The target was RpoN, the RNA polymerase sigma-54 factor from Bacillales, and the sequence used may represent a single domain of it.

Target sequence: MDDFHCVEAALAGDDGALKTLHDRYVDHIFQYAYMSANNYHDAEEITQDVFLKMARALHTFRGDSSFKTWLFKISRHCVIDYYKKK

The site was mostly helical. It combined aromatic and aliphatic side chains, among them Y32, M35, F72 and Y83, with the positive charges of K68 and R76. The binder was a nanobody, numbered here sequentially along its chain and not by an antibody scheme.

Starting nanobody: QVQLVESGGGSVQAGGSLRLSCAASGVTGSILEMGWFRQAPGKQREFVAAIIVDDGSPYYADSVKGRFTITRDNAKNTMYLQMDSLKPEDTAVYYCNALIDEPGEPFAPYWGQGTQVTVSS

All structures and outcomes below came from computational predictions evaluated at the interface, and none was measured.

At the start, the nanobody's CDR3 placed F107 against target H28, I29, K68 and F72, L99 against target Y32 and F72, and N97 against target M35, while its D101 formed a salt bridge with target K68. In CDR1, L32 lay on target F72 and E33 hydrogen-bonded to target Y32. In CDR2, I52 rested on target R76. Each variant changed the nanobody and was compared with the incumbent, the best design up to that point.

## Variant 1

The changes I52->Q, I100->L and F107->W together ranked worse than the starting design. The variant could not be placed reliably on the target, so its new contacts were unknown. Binder I52 had leaned on target R76 and F107 had covered the patch around target H28 and F72, whereas I100 had no lasting contact. The loss could not be assigned to any one change.

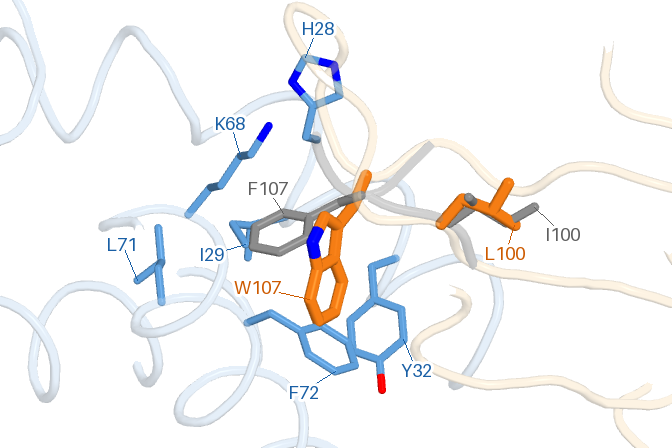
F107->W and I100->L are laid onto the earlier pose near target H28, I29, K68 and F72, with old side chains gray, new ones orange and target residues blue. Throughout, dashed lines are the polar contacts of just the one model drawn; the text goes by what most predictions agree on, which may be fewer bonds.

## Variant 2

With L32->Y, E33->A and F107->L, the modelled interaction got weaker. No dependable pose emerged. Alanine could not supply the hydrogen bond from binder E33 to target Y32, and both binder residues that were replaced beside target F72 changed shape, one growing and one losing its ring. Any of these might have mattered.

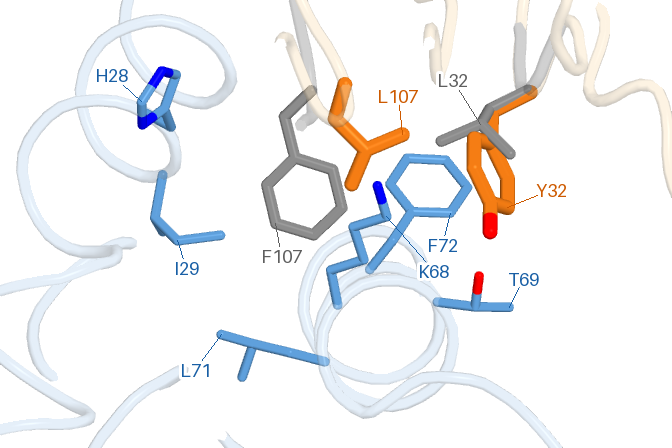
F107->L and L32->Y are overlaid on the earlier pose beside target H28, I29, K68 and F72.

## Variant 3

The pair E33->I and I52->Q gave a poorer predicted binder. It removed the carboxylate that had bonded to target Y32 and put a polar amide where isoleucine had lain against target R76. The placement was too uncertain to show what either new side chain did.

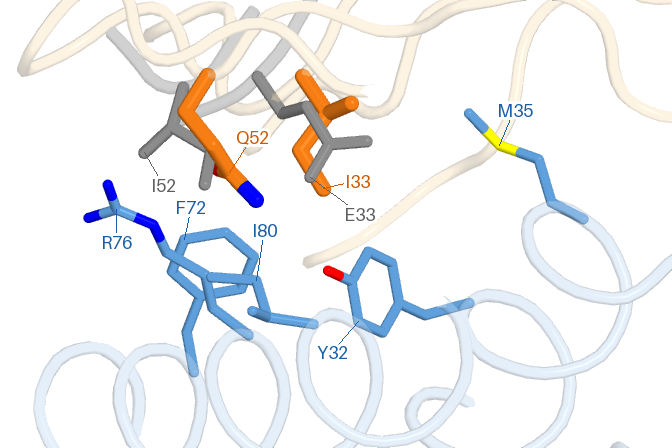
E33->I and I52->Q are shown with target Y32, M35, F72, R76 and I80.

## Variant 4

Combining E33->I with D54->Y was disfavored by the calculation. The hydrogen bond to target Y32 again lost its donor–acceptor pairing, and binder D54, which had only grazed target K73, became a bulky ring. Shedding acidic groups near a basic surface may have been costly, but there was no trustworthy pose against which to check this.

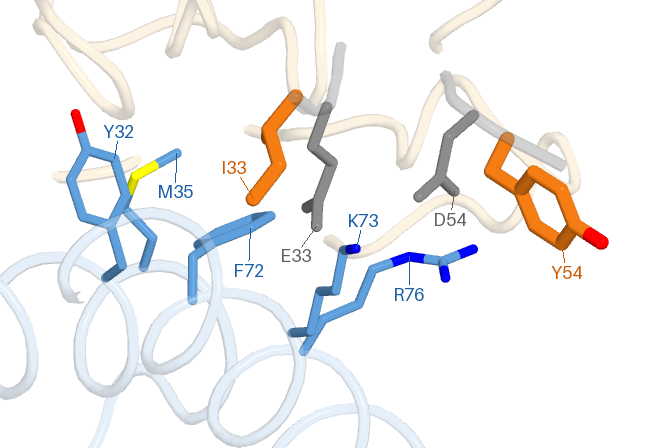
E33->I and D54->Y appear with target Y32, F72, K73 and R76.

## Variant 5

I52->V, Y59->W and P109->E were jointly predicted to be damaging. Valine shortened the binder side chain resting on target R76, and glutamate brought a charge to a position just within reach of target Q31 and M35. Binder Y59 had made no persistent contact. The binding mode was unresolved, leaving the cause open.

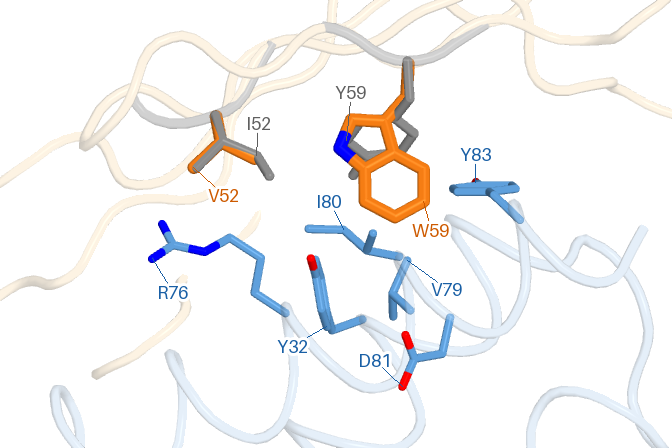
Y59->W and I52->V are superimposed on the earlier pose near target R76, V79, I80 and Y83.

## Variant 6

The variant carrying I52->R and D54->N ranked worse. It added a positive charge next to target R76 and removed a negative one near target K73. Electrostatic repulsion was a plausible reason, though no reliable pose supported it. The starting design remained the incumbent.

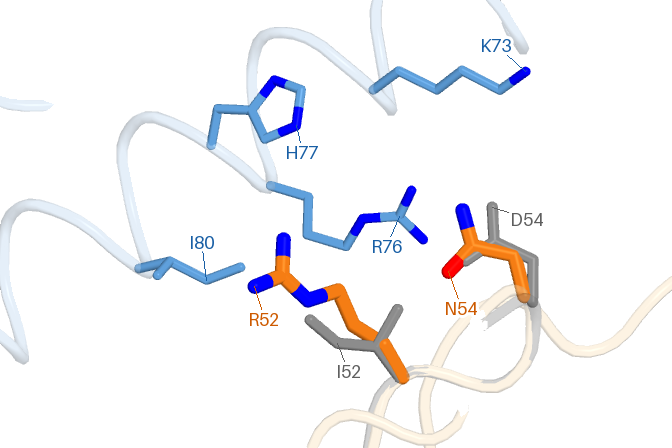
I52->R and D54->N are set onto the earlier pose by target K73, R76, H77 and I80.

## Variant 7

With P106->I and F107->W, the modelled interaction got stronger, and both changes were carried forward. Binder P106 had merely brushed target H28 and K68, whereas isoleucine settled against H28. Tryptophan kept the phenylalanine's contacts with target H28, I29, K68 and F72 and also reached Y25. The larger nonpolar side chains seemed to cover this patch more fully, although this variant could not divide the credit between them.

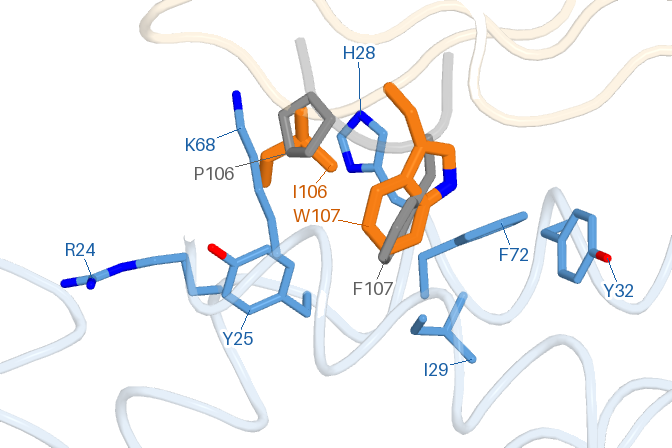
F107->W and P106->I are drawn among target Y25, H28, I29, K68 and F72.

## Variant 8

The single change N97->P ranked far better and produced the next incumbent. Both the old and the new side chain lay against target M35, but the pose shifted. Binder E33 gained packing on target M35 and a hydrogen bond to Y83, and framework R45 bonded to the backbone of target Y34. In exchange, binder E33 lost a salt bridge to target R76, and binder D101 stopped packing against target K68.

Proline offers a nonpolar ring, a natural partner for methionine, and it restricts the backbone. It may therefore have helped both locally and by setting the base of CDR3 in a more suitable shape.

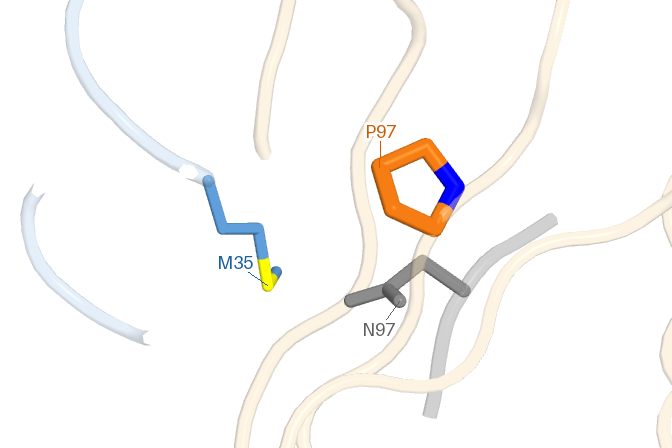
N97->P is shown beside target M35.

## Variant 9

E33->I, made alone, gave a far poorer predicted binder. In the incumbent, binder E33 hydrogen-bonded to target Y32 and Y83 and lay against Y32 and M35. Isoleucine can make no such side-chain bonds, and the variant found no settled pose. With its surroundings unchanged, the glutamate appeared to be an important anchor.

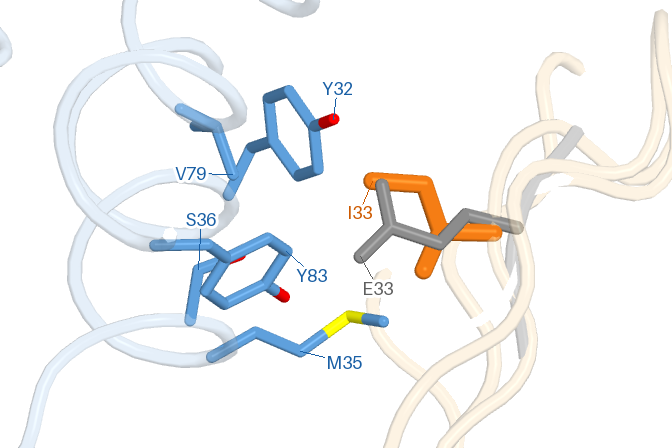
E33->I is laid onto the earlier pose among target Y32, M35, S36 and Y83.

## Variant 10

The calculation strongly disfavored P97->K, L99->M and I106->V together. All had been packing positions in CDR3: P97 on target M35, L99 on target Y32, M35 and F72, and I106 on target Y25 and H28. A charged lysine beside the methionine was a reasonable suspect, but the pose was uncertain and the changes were not separated.

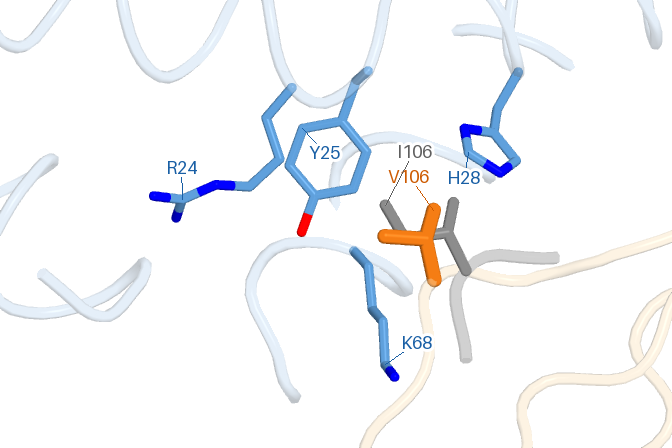
I106->V appears with target R24, Y25, H28 and K68.

## Variant 11

On its own, I52->Q ranked far worse. Binder I52 had packed against target R76 and I80. Glutamine stayed on R76 and hydrogen-bonded to it, but no longer reached I80. Elsewhere, binder W107 gained a bond to the backbone of target H28, while binder E33 lost its bond to target Y83 and binder R45 let go of target Y34. The new hydrogen bonds apparently did not repay those losses.

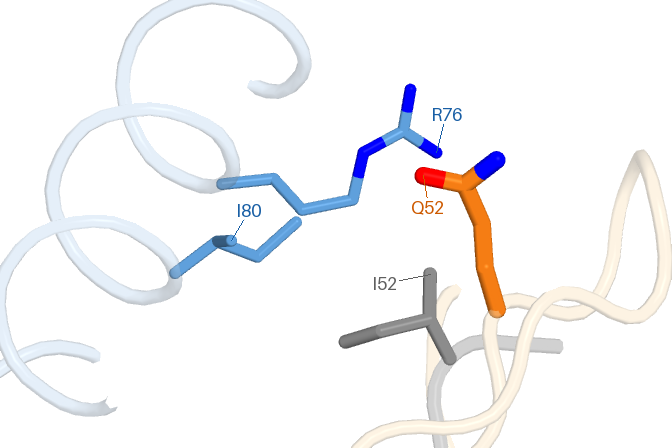
I52->Q is shown next to target R76 and I80.

## Variant 12

After E105->D and P109->I, the modelled interaction got much weaker. Binder residue 105 kept its backbone hydrogen bond to target K68, and residue 109 still lay on target Q31 and M35, so the local contacts explained little. The pose moved, however. Binder E33 traded target M35 and Y83 for F72 and R76, and binder R45 lost its bond to target Y34. This undid gains that had accompanied N97->P, which may have outweighed a new contact between binder I106 and target R24.

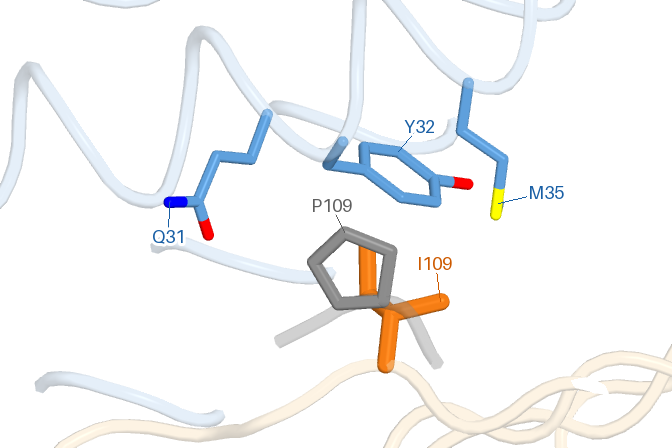
P109->I is drawn with target Q31, Y32 and M35.

## Variant 13

D54->G, E105->A and A108->M were predicted to be highly damaging as a set. Binder D54 had formed a salt bridge with target R76, E105 had made a backbone hydrogen bond to target K68, and A108 had skimmed target H28. None of the replacements held a lasting contact. The pose shifted, and although binder R45 found target N38, binder E33 and F37 both left target M35. Losing links to the basic residues along with cover over the methionine probably contributed.

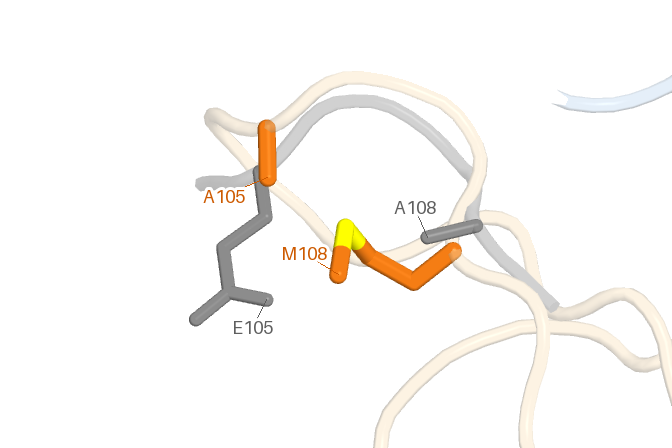
E105->A and A108->M are shown with the old binder laid onto the new pose and no target residue close enough to draw.

## Variant 14

The combination of E33->I and P109->I ranked worse. Binder I33 kept the packing on target Y32 and M35 but gave up the hydrogen bonds to Y32 and Y83. Binder I109 stayed on target Q31 and M35 and added a backbone bond to Q31. The framework contacts rearranged, with R45 leaving target Y34 and F37 taking its place, and binder D55 gained a salt bridge to target R76. Isoleucine could thus fit at position 33, but the gains seemed too small to replace what was lost.

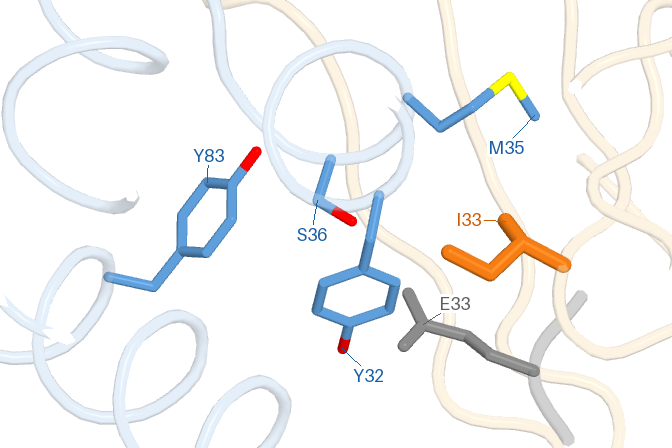
E33->I appears among target Y32, M35, S36 and Y83.

## Variant 15

E33->I, I52->Q and E102->Q together gave a better predicted binder, which became the incumbent. Binder I33 packed on target Y32, M35 and S36. Binder Q52 stayed against target R76 and now hydrogen-bonded to target Y32, as E33 had done. Binder Q102 kept the backbone bond to target K68. In the framework, F47 gained target M35 and S36, and F37 moved from target S36 to Y34 as R45 withdrew.

E33->I and I52->Q had each ranked far worse alone, which suggested that they complemented one another: glutamine supplied the tyrosine's polar partner, freeing position 33 to be nonpolar. Yet the same pair had ranked worse in variant 3, so the benefit presumably also depended on the altered CDR3. The share due to E102->Q was not isolated.

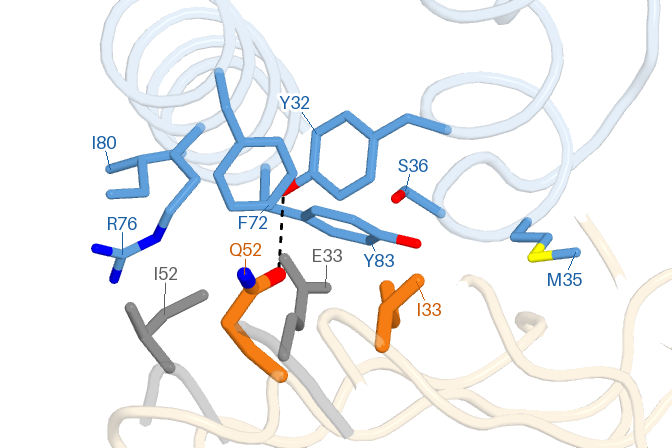
E33->I and I52->Q are shown amid target Y32, M35, S36, R76 and Y83.

## Variant 16

The reversion I106->P was strongly disfavored by the calculation. Isoleucine had lain across target R24, Y25 and H28, while proline made only glancing contact with H28 and K68. Binder Q102 and E105 also lost their backbone bonds to target K68, and binder Q52 came off target R76. This isolated a contribution from I106, which probably both covered the helix and allowed the loop to present its backbone to the lysine.

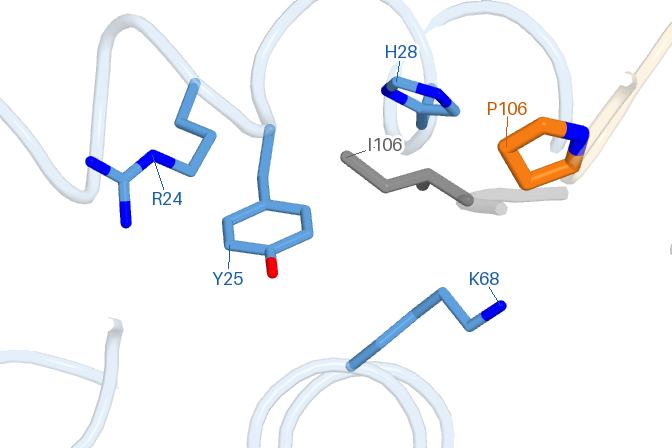
I106->P is drawn with target R24, Y25, H28 and K68.

## Variant 17

L99->T made the modelled interaction much weaker. Leucine had pressed against target Y32 and M35, which the shorter, more polar threonine scarcely reached. Binder W107 gained contact with target L71, but backbone hydrogen bonds from binder D62, Q102 and W107 to target N38, K68 and H28, respectively, disappeared. The leucine's nonpolar bulk seemed to steady the interface well beyond its own neighbors.

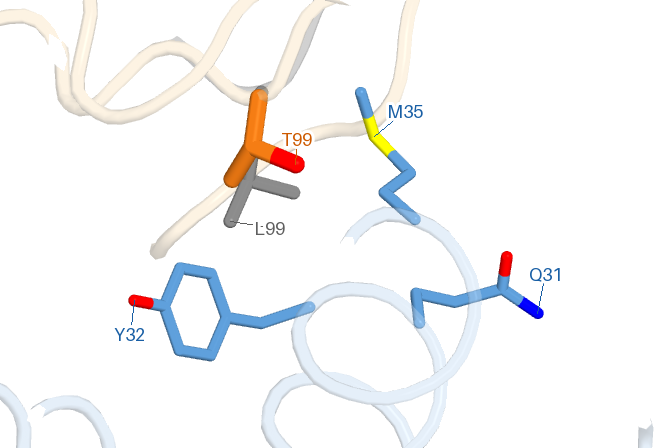
L99->T is shown beside target Q31, Y32 and M35.

## Variant 18

The set L32->M, A50->L and Y59->H ranked far worse. Binder M32 kept the contact with target F72, and L50, despite its size, remained only lightly engaged, now near target S36 and Y83. Binder Y59 had covered target V79 and Y83, but histidine retained only Y83. Framework F37 also lost target Y34, and F47 lost target M35 and S36. Reduced aromatic packing was a likely cause, though no single change could be blamed.

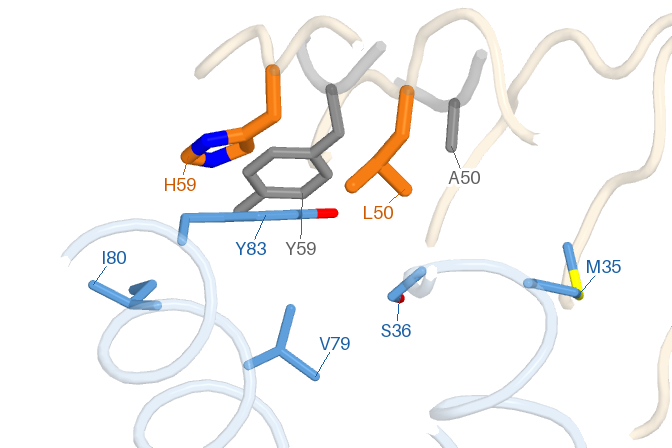
Y59->H and A50->L appear with target M35, S36, V79 and Y83.

## Variant 19

L32->D, D54->Y and Y59->W were together predicted to be very damaging. They put a charge where binder L32 had met target F72, removed the salt bridge from binder D54 to target R76, and enlarged the ring lying on target V79 and Y83. No credible pose remained to tell these effects apart.

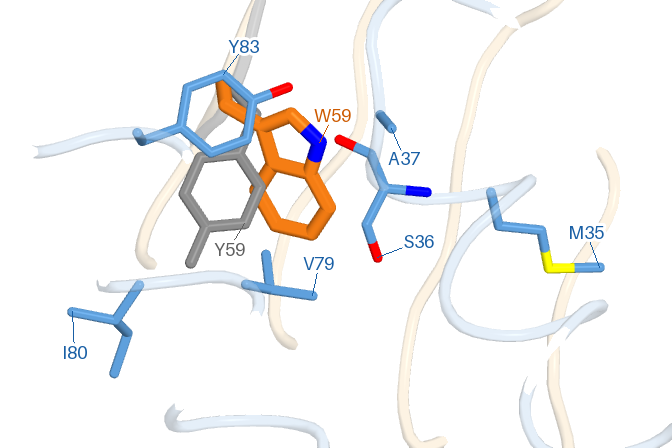
Y59->W is overlaid on the earlier pose near target V79, I80 and Y83.

## What the predictions favored

The best design overall was variant 15, which carried E33->I, I52->Q, N97->P, E102->Q, P106->I and F107->W. It ranked far better than the start, and its interface was predicted with confidence.

Final nanobody: QVQLVESGGGSVQAGGSLRLSCAASGVTGSILIMGWFRQAPGKQREFVAAIQVDDGSPYYADSVKGRFTITRDNAKNTMYLQMDSLKPEDTAVYYCPALIDQPGEIWAPYWGQGTQVTVSS

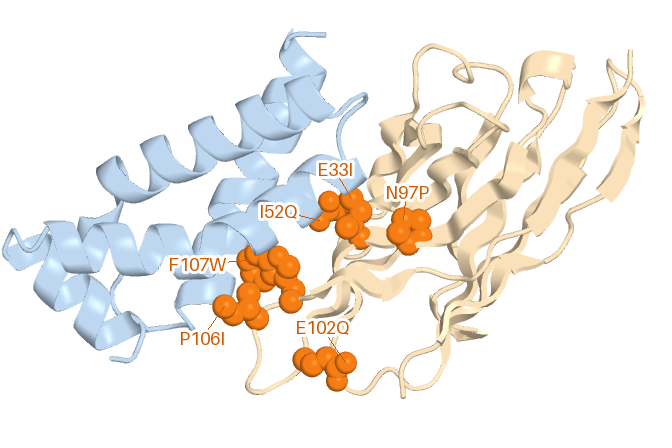
The whole final complex is shown with the target pale blue, the binder pale orange and the side chains that differ from the start as orange spheres.

The predictions favored nonpolar cover over target Y32 and M35, supplied by binder P97, L99 and I33 and extended toward target Y34 and S36 by framework F37 and F47. They also favored isoleucine at binder position 106, against target R24, Y25 and H28. Single changes gave the clearest support for P97, L99 and I106. Binder W107 on target H28, I29, K68 and F72, L32 on target F72, and Y59 on target V79 and Y83 completed the packing, although their individual worth was never isolated.

Around this packing, the favored designs gave target Y32 a hydrogen-bond partner, either glutamate at binder position 33 or glutamine at 52 alongside isoleucine at 33. The best design met target R76 with acidic D54 and D55, and target K68 with D101 and the backbone of CDR3.

The calculations argued against a small polar residue at binder position 99, proline at 106, and changing 33 or 52 alone. More tentatively, because these changes came in combinations, they argued against removing the acid at 54, replacing P109, or putting charges at the packing positions 32 and 97.